Editing a minibinder against an N-acetyltransferase domain

The surface this binder covers is a stretch of helix and loop beside the edge of a sheet, with exposed leucine and isoleucine side chains among polar and charged ones. It belongs to an N-acetyltransferase domain-containing protein from the Patescibacteria group.

The target sequence is: MDISVRQMKDSDYEAVHHIDILTQKQYLGDEFDHLSEEKQEKHLVSRISEFLINVNTGFCFVAEDEGKIIGFLLAHETLPFHGKLYIRYVGLDPKYQGKGLGVLMCNELVKKAYENNIEQITALINLDNPQSLKLCEKVGFIIKDRKEAVLEL

The starting minibinder, 73 residues long, is: MKMTKTTIPLLKDPDITIYEIYEGVYLIVIDRGFGEYFYVIQLLPDGRIRIYKETDDEDEILDYIEELLKFLQ

Backbone model:
């Protein structure tokens, strides 16, 4: 297994979209398959027009196993606060999870961030996602507690 | 406020509508089939995109644009 990480490009759409579907099925289980096609699309981060916007920010990456895309990372700069990046999503083919590949992609983001005078990278992590918490620890994130207030309408 | 319908070669998609709201700054309206999604972006001269705001709430994005234009002018 020879994993490389490179910047995402427009032609990566189909592979990223496929992994997005796989990870949403993994997260939601059978509930995803029971959703209408319209509702399934609501859970995806990789609709074509939105993909093109995100990839052209310059902070998105793919992981490849011998030329096959098996993972992706979406991030973008958070304006108006220059020097801050937000990681929107990290997706890995389920067969490739638990192998430290998220760390490889995050390390490439960190390199790009230094090249662009980025001072801070943030992400939001669900408490029930211990793999993401371990990834953040390995990369060097400081985990902070915040309260989320929700008013259902 | 004036929004001029336009195109961005990088973002050719039948499901999107693009408005220029200031020089180099655009409102992107995406038809998701089950509702609309909105981006306000800056297109840099080198072709890179900076995202100012994104939301599925039309009132929120219009309020954001109104405030943004006050600061740009």
């Amino acid at each position: 297994m020879d994993i490389s990480v490179r910047q995402m490009k427009d032609s990566d759409y189909e592979a990223v979209h496929h992994i997005d579907i796989l990870t949403q099925k993994q997260y939601l289980g059978d509930e995803f398959d029971h959703l209408s096609e319209e509702k399934q699309e609501k859970h995806l981060v990789s609709r074509i027009s939105e993909f093109l916007i995100n990839v052209n920010t310059g902070f998105c990456f793919v992981a490849e196993d011998e030329g096959k895309i098996i993972g992706f990372l979406l991030a973008h700069e958070t304006l108006p606060f220059h020097g801050k990046l937000y990681i929107r999503y990290v997706g890995l083919d389920p067969k490739y999870q638990g192998k430290g590949l998220g760390v490889l992609m995050c390390n490439e983001l960190v390199k790009k961030a230094y090249e662009n005078n980025i001072e801070q990278i943030t992400a939001l992590i669900n408490l029930d996602n211990p793999q993401s918490l371990k990834l953040c620890e390995k990369v060097g994130f400081i985990i902070k507690d915040r309260k989320e207030a929700v008013l259902e309408l | 406020m004036k929004m001029t319908k336009t195109t961005i070669p990088l973002l050719k998609d039948p499901d999107i509508t693009i408005y220029e709201i200031y020089e180099g700054v655009y409102l992107i309206v995406i038809d998701r089939g089950f509702g609309e999604y909105f981006y306000v972006i800056q297109l840099l001269p080198d072709g890179r995109i900076r995202i100012y705001k994104e939301t599925d709430d039309e009132d929120e994005i219009l309020d954001y644009i109104e405030e943004l234009l006050k600061f740009l002018q």

Every structure and every effect on binding here is a computed, presumably reasonable guess, and none is a measurement. Each mutant is made from the best design so far, called the parent, and all edits are to the binder.

Would Arg32Val compromise the binder's hold on the target? Yes, the hold is predicted to weaken. Arg32, on the binder's second strand, forms a salt bridge with target Glu50 and rests against target Arg47, despite their like charges. A short, neutral valine cannot form that bridge, and the mutant has no reliable modelled placement. The bridge may be worth more than the nearby repulsion costs, and Arg32 stays.

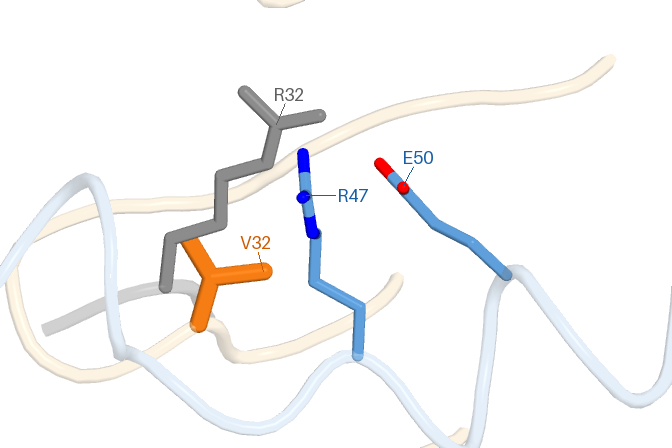
Arg32Val is shown near target Arg47 and Glu50, with the old side chain gray, the new one orange and target residues blue. The close-ups each come from a single predicted structure, whose polar contacts are dashed; the text counts only contacts that most of the models share.

Rank Asp13Thr against the parent: which binds more strongly? The parent, by a wide predicted margin. Asp13 lies in a binder loop against target Ser49, and with threonine the binder's position becomes uncertain. A carboxylate is a good partner for a serine hydroxyl and can also shape a loop, so either role might be lost. The edit is dropped.

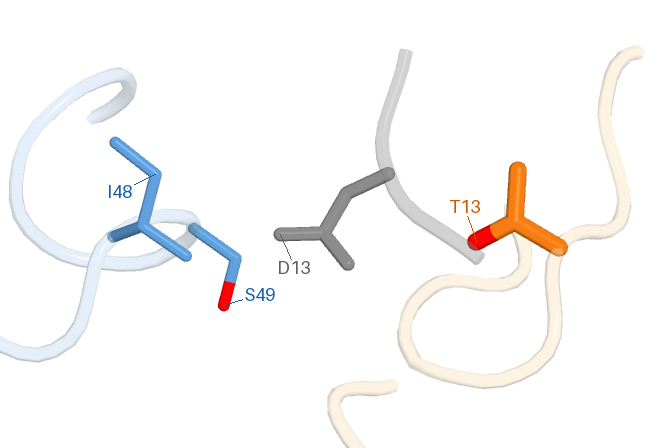
Asp13Thr is laid onto the parent's pose beside target Ile48 and Ser49.

Would Leu10Trp leave the binder binding any differently? Yes, more weakly, according to the prediction. Leu10, in a binder loop, only grazes target Leu52 and Asn56. A larger ring might seem a way to close the gap, but no dependable complex emerges. Perhaps tryptophan is too bulky here, and the parent stands.

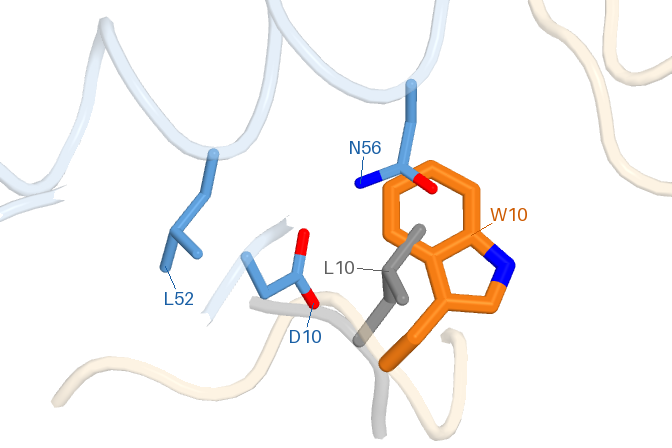
Leu10Trp is shown with target Asp10, Leu52 and Asn56.

Does Asp15Asn/Leu43Gln strengthen binding? Yes, predicted binding improves, and this becomes the parent. Neither binder position, 15 in a loop or 43 on the third strand, touches the target steadily before or after. The pair removes a negative charge and a greasy side chain, while binder Arg50 loses its contact with target Leu79. The contacts do not explain the gain.

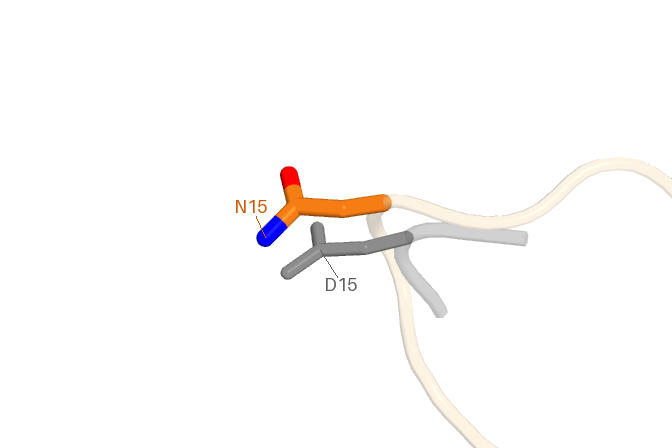
Asp15Asn is shown with no target residue close enough to draw.

Is Tyr39Phe/Thr55Asp/Phe71Tyr a stronger or weaker binder than the parent? Far weaker, as modelled, so it is discarded. Tyr39, on the binder's third strand, lies against target Glu50 and Ile53 and hydrogen bonds to the glutamate. Phenylalanine lacks the hydroxyl for that bond, which is one plausible cause. But the mutant cannot be placed with confidence, and the other edits, at sites without steady target contact, may share the blame.

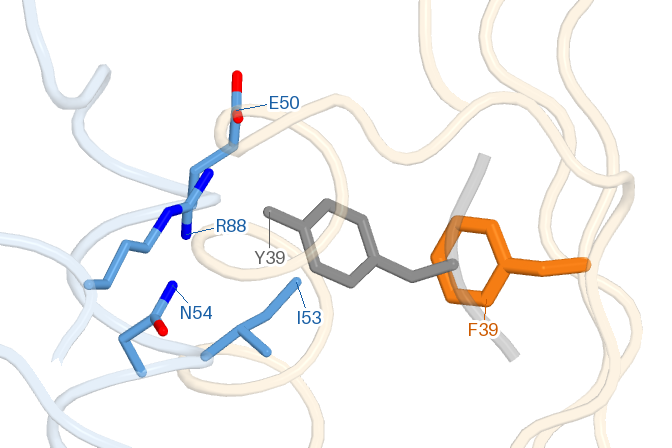
Tyr39Phe is laid onto the parent's pose among target Glu50, Ile53, Asn54 and Arg88.

Does Leu10Gln make the binder stickier? Yes, it is predicted to be stickier, and it is carried forward. In this parent, binder Leu10 touches target Leu52 and Asn56; glutamine keeps only Asn56. Elsewhere, target Glu77 gains a salt bridge with binder Arg48, a contact with binder Arg50 and a backbone hydrogen bond with binder Ile51, while a few other contacts lapse. Taken with the tryptophan result, this suggests that a flexible polar side chain suits position 10.

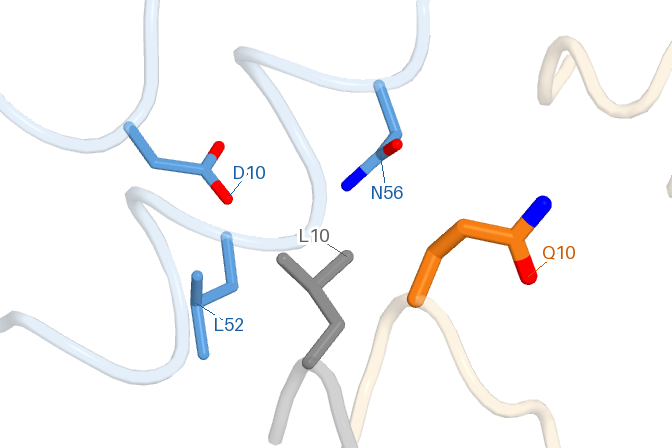
Leu10Gln is shown with target Asp10, Leu52 and Asn56.

Would Gln10Leu/Gln42Phe/Ile51Tyr compromise the hold? Yes, the predicted loss is severe, and the parent stays. Ile51, on the binder's fourth strand, nestles against target Ile53, Thr57 and His76, where a rigid tyrosine may not fit. However, the mutant also undoes the favorable Gln10 and adds a ring at binder position 42, previously out of steady contact. No trustworthy arrangement remains to tell these effects apart.

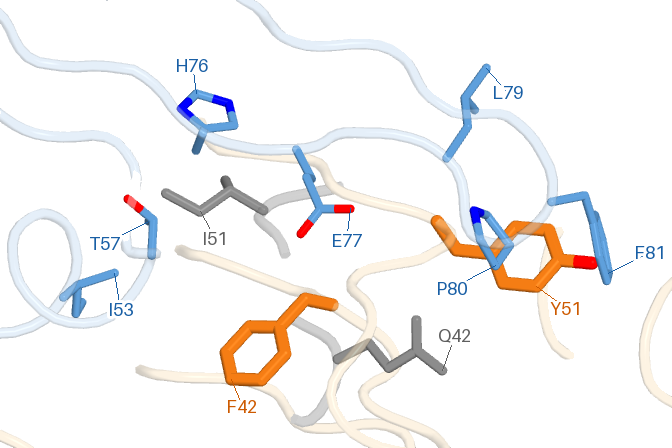
Ile51Tyr and Gln42Phe are laid onto the parent's pose near target Ile53, Thr57, His76, Glu77 and Leu79.

Which binds more strongly, Phe38Leu/Ile51Met or the parent? The mutant appears stronger in the prediction and becomes the parent. Binder Met51 gives up target Ile53 and Thr57, keeps His76, and makes backbone hydrogen bonds to target Leu79 as well as Glu77. Binder Gln42 and Arg50 also settle against that leucine. An unbranched side chain may let the backbones pair more fully, although Phe38Leu, without steady contact before or after, could contribute too.

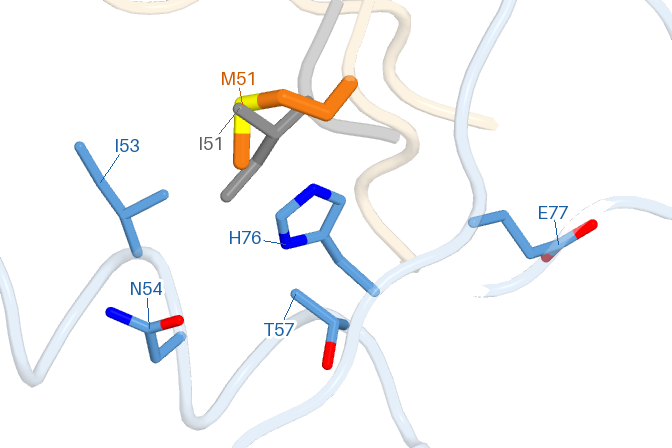
Ile51Met is shown among target Ile53, Asn54, Thr57, His76 and Glu77.

Would Glu20Lys/Lys53Glu bind any differently from the parent? Yes, it is expected to bind far more weakly, and it is set aside. These charge reversals, on the binder's first and fourth strands, replace residues with no steady target contact, yet the complex becomes uncertain. Direct contacts offer no explanation.

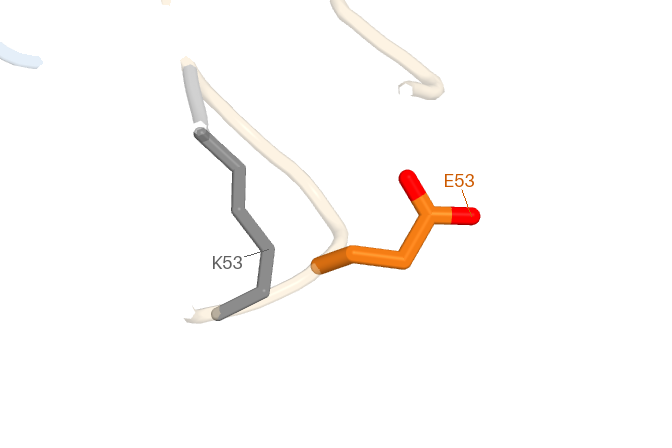
Lys53Glu is laid onto the parent's pose, with no target residue near enough to draw.

Does Pro45Lys strengthen binding? No, computed binding gets much weaker, so the parent is unchanged. At this position on the binder's third strand, neither proline nor lysine steadily touches the target. The edit frees the backbone and adds a charge, but the contacts do not account for the loss.

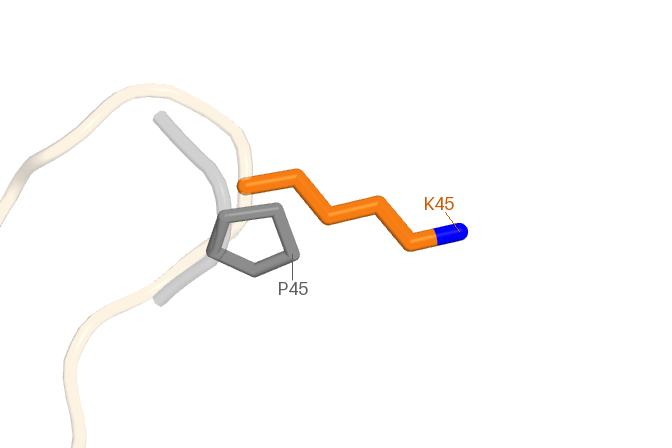
Pro45Lys is shown with no target residue within drawing range.

Is Ile21Val/Ile28Val/Gln42Ile stronger or weaker than the parent? Much weaker, by prediction, and it is not kept. On the binder's second strand, Ile28 presses on target Ile53, which the shorter valine hardly reaches. Binder position 42 loses target Leu79, binder Phe34 leaves target Lys42, and binder Arg48 trades its salt bridge with target Glu77 for hydrogen bonds to target Thr57 and Asn116. Looser packing may matter, but no edit is isolated.

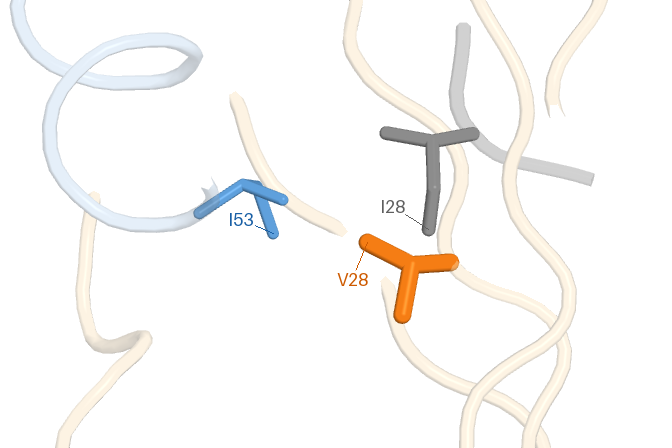
Ile28Val is shown beside target Ile53.

Does Gly24Asp/Gln42Ile/Pro45Lys make the binder stickier? Yes, it is modelled as stickier, and all three edits enter the parent. None of the new residues steadily touches the target, and binder position 42 again loses target Leu79. The gains lie elsewhere on the binder's third strand: Glu36 forms a salt bridge with target Lys42, Leu38 meets target Glu50, and Val40 replaces Tyr39 against target Ile53. Two of these edits appear in earlier losing mutants, so their effects seem to depend on their company.

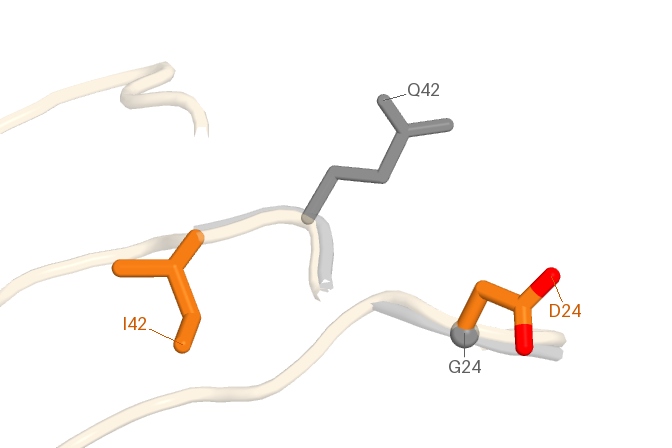
Gln42Ile and Gly24Asp are shown with the old binder laid onto the new pose and no target residue close enough to draw.

Would Phe34Trp/Gln43Met/Glu54Asp compromise the hold? Unlikely; the predicted hold stays about the same, and the parent is retained. In a binder loop, Trp34 adds target Glu38 and Glu41 to the Lys42 and Val45 that phenylalanine covers. Binder Met43 touches target Leu79, as Gln43 by now does, and binder Asp54 preserves the salt bridge with target Arg88. Covering more surface brings no evident benefit in this combination.

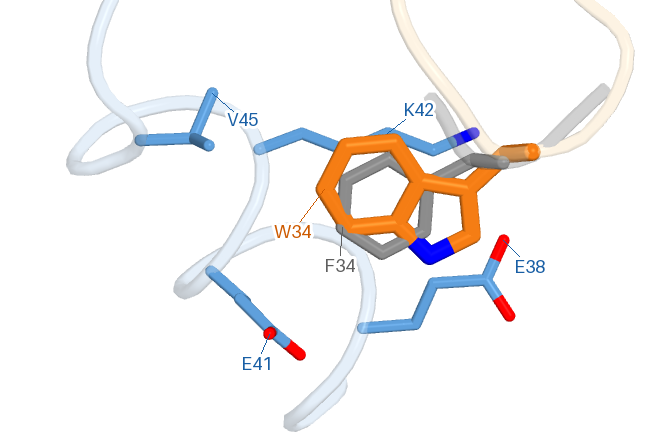
Phe34Trp is shown against target Glu38, Glu41, Lys42 and Val45.

Rank Phe34Gly/Arg50Glu against the parent: which binds more strongly? The parent is predicted to be far stronger, and it stays. Glycine removes the binder ring that covers target Lys42 and Val45. Binder Arg50, on the fourth strand, lies along target Glu77 and Leu79 and pairs with the acid, which a glutamate should repel. The mutant finds no convincing placement, and either loss could be responsible.

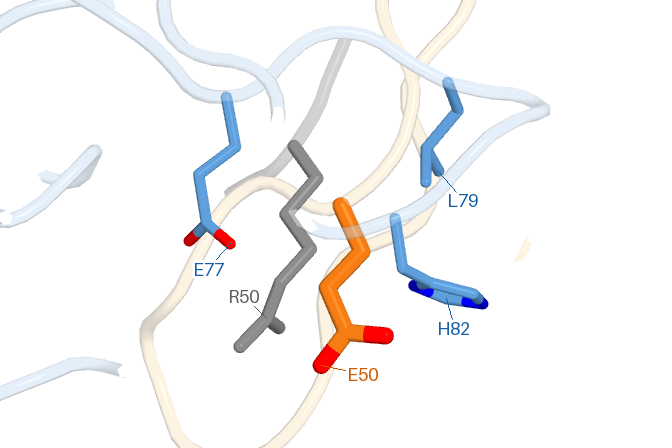
Arg50Glu is laid onto the parent's pose near target Glu77, Leu79 and His82.

Would Arg50Asp/Phe71Tyr bind any differently? Yes, more weakly in the prediction, so it is dropped. Binder Asp50 still touches target Glu77 and Leu79, but the salt bridge gives way to two neighboring negative charges. On the binder's helix, Tyr71 meets target Pro80 just as phenylalanine does. The charge reversal is the likelier cause, though it is not tested alone.

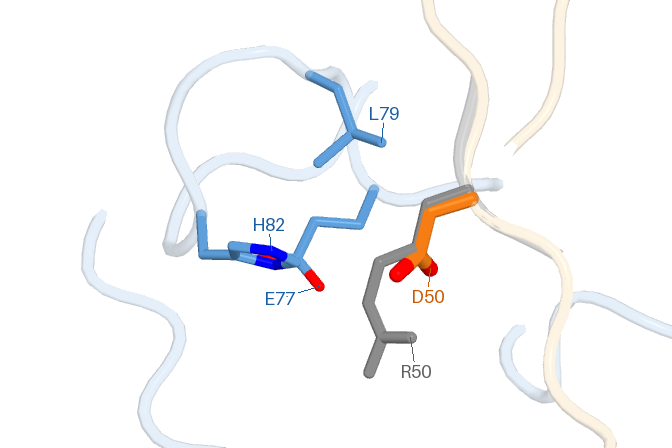
Arg50Asp is shown near target Glu77, Leu79 and His82.

Does Ile16Val/Ile49Phe strengthen binding? No, modelled binding stays about the same, and the parent remains. On the binder's first strand, the smaller Val16 nearly loses target Ser49. On its fourth, Phe49 keeps target Ile53 and Asn56, including the backbone hydrogen bond to Asn56, and adds target Thr57. Binder Val40 meanwhile slips off target Ile53, so gains and losses may cancel.

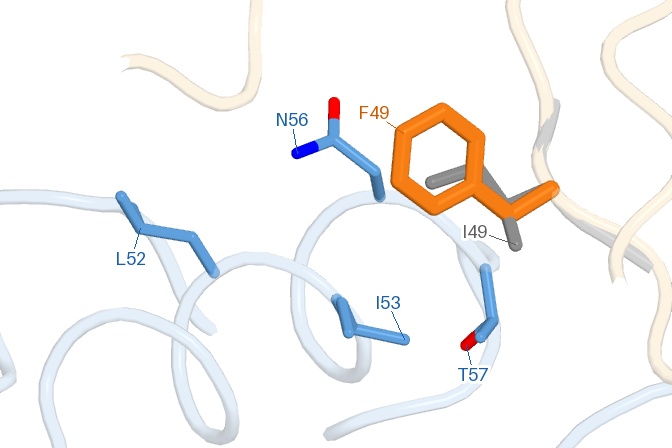
Ile49Phe is shown among target Leu52, Ile53, Asn56 and Thr57.

Is Gln10Lys/Ile16Met a stronger or weaker binder? Neither; it is predicted to be on par with the parent, which is kept. Binder Lys10 still touches target Asn56, and binder Met16 still touches target Ser49. Lysine, like glutamine, is flexible with a polar tip, which fits the earlier reading of position 10.

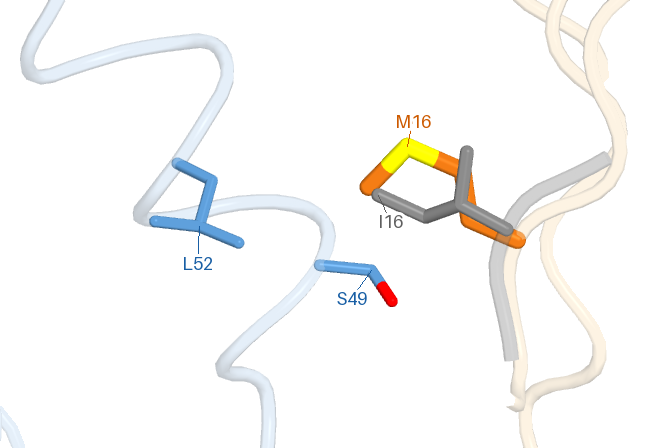
Ile16Met is shown beside target Ser49 and Leu52.

Does Asp24Gly/Tyr52Phe make the binder stickier? No, it is computed to be about equally sticky, and it is not adopted. Either ring at position 52, on the binder's fourth strand, lies on target Leu79 and Pro80, so the hydroxyl looks dispensable. Binder loop position 24 stays out of steady contact, and its uneventful reversal cautions against crediting Asp24 alone for the earlier gain.

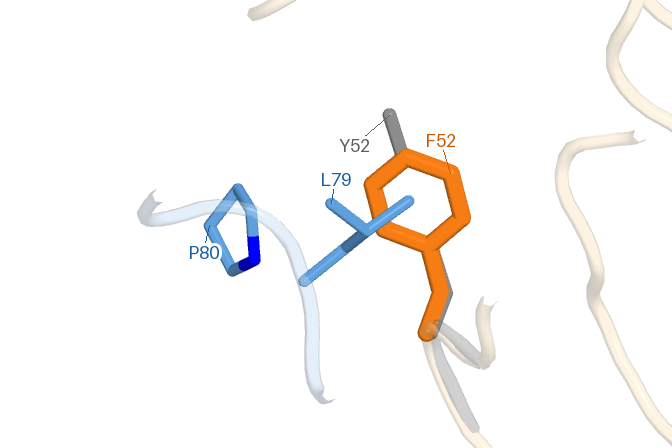
Tyr52Phe is shown against target Leu79 and Pro80.

Would Ile16Tyr/Ile49Leu compromise the hold? Yes, a weaker hold is expected, and the parent stands. Binder Tyr16 keeps target Ser49, adds a hydrogen bond to its backbone and reaches target Ile53. Binder Leu49, however, exchanges target Ile53 for Thr57 and loses the backbone hydrogen bond to target Asn56, while binder Gln10 also leaves that asparagine. The lost backbone bond may outweigh the additions, but either edit could cause the shift.

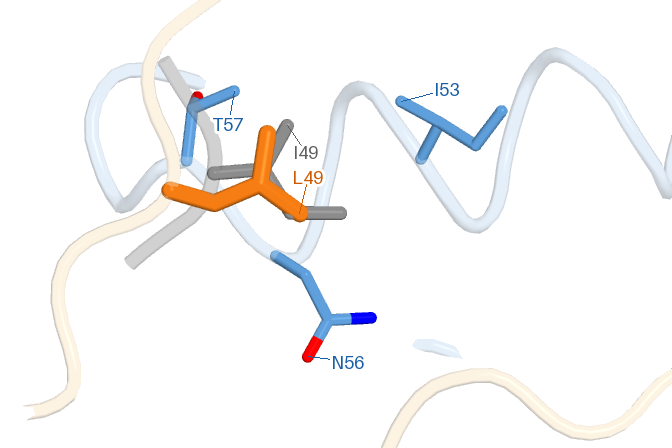
Ile49Leu is shown with target Ile53, Asn56 and Thr57.

The best design is therefore the parent formed by Gly24Asp/Gln42Ile/Pro45Lys, which also carries Leu10Gln, Asp15Asn, Phe38Leu, Leu43Gln and Ile51Met. It is predicted to bind far better than the starting design, with a confidently modelled interface.

Its sequence is: MKMTKTTIPQLKDPNITIYEIYEDVYLIVIDRGFGEYLYVIIQLKDGRIRMYKETDDEDEILDYIEELLKFLQ

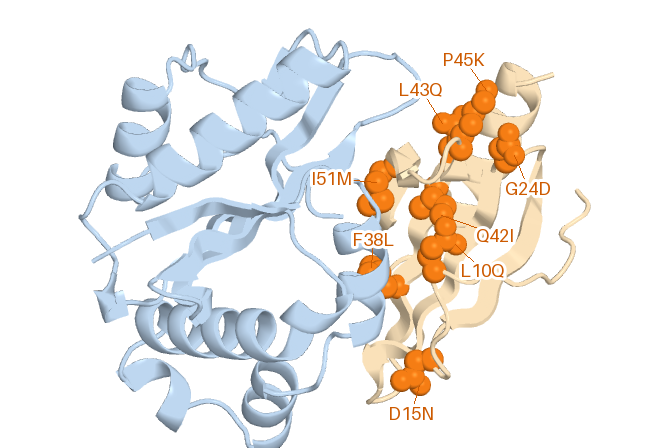
The whole final complex is shown with the target pale blue, the binder pale orange and the side chains that differ from the start as orange spheres.

What, then, does this target want? The predictions favor a binder whose fourth strand makes backbone hydrogen bonds, from Ile49 to target Asn56 and from Met51 to target Glu77 and Leu79. Along that strand they favor hydrophobic side chains at 49 and 51, arginine at 50 facing target Glu77, an aromatic ring at 52 over target Leu79 and Pro80, and an acid at 54 facing target Arg88.

Over the target's helical surface, they favor binder Arg32 opposite target Glu50, binder Asp13 beside target Ser49, and a flexible polar residue at binder position 10 near target Asn56. The best design also sets its Leu11 and Val40 on target Ile53, and its Phe34 and Glu36 against target Lys42.

The predictions argue against tryptophan at binder position 10, threonine at 13 and valine at 32. Less certainly, because the edits come in groups, they disfavor an acid at 50, glycine at 34, tyrosine at 51 and changes that break the backbone bond at 49. Positions without target contact can also shift predicted binding greatly, so each combination needs to be judged as a whole.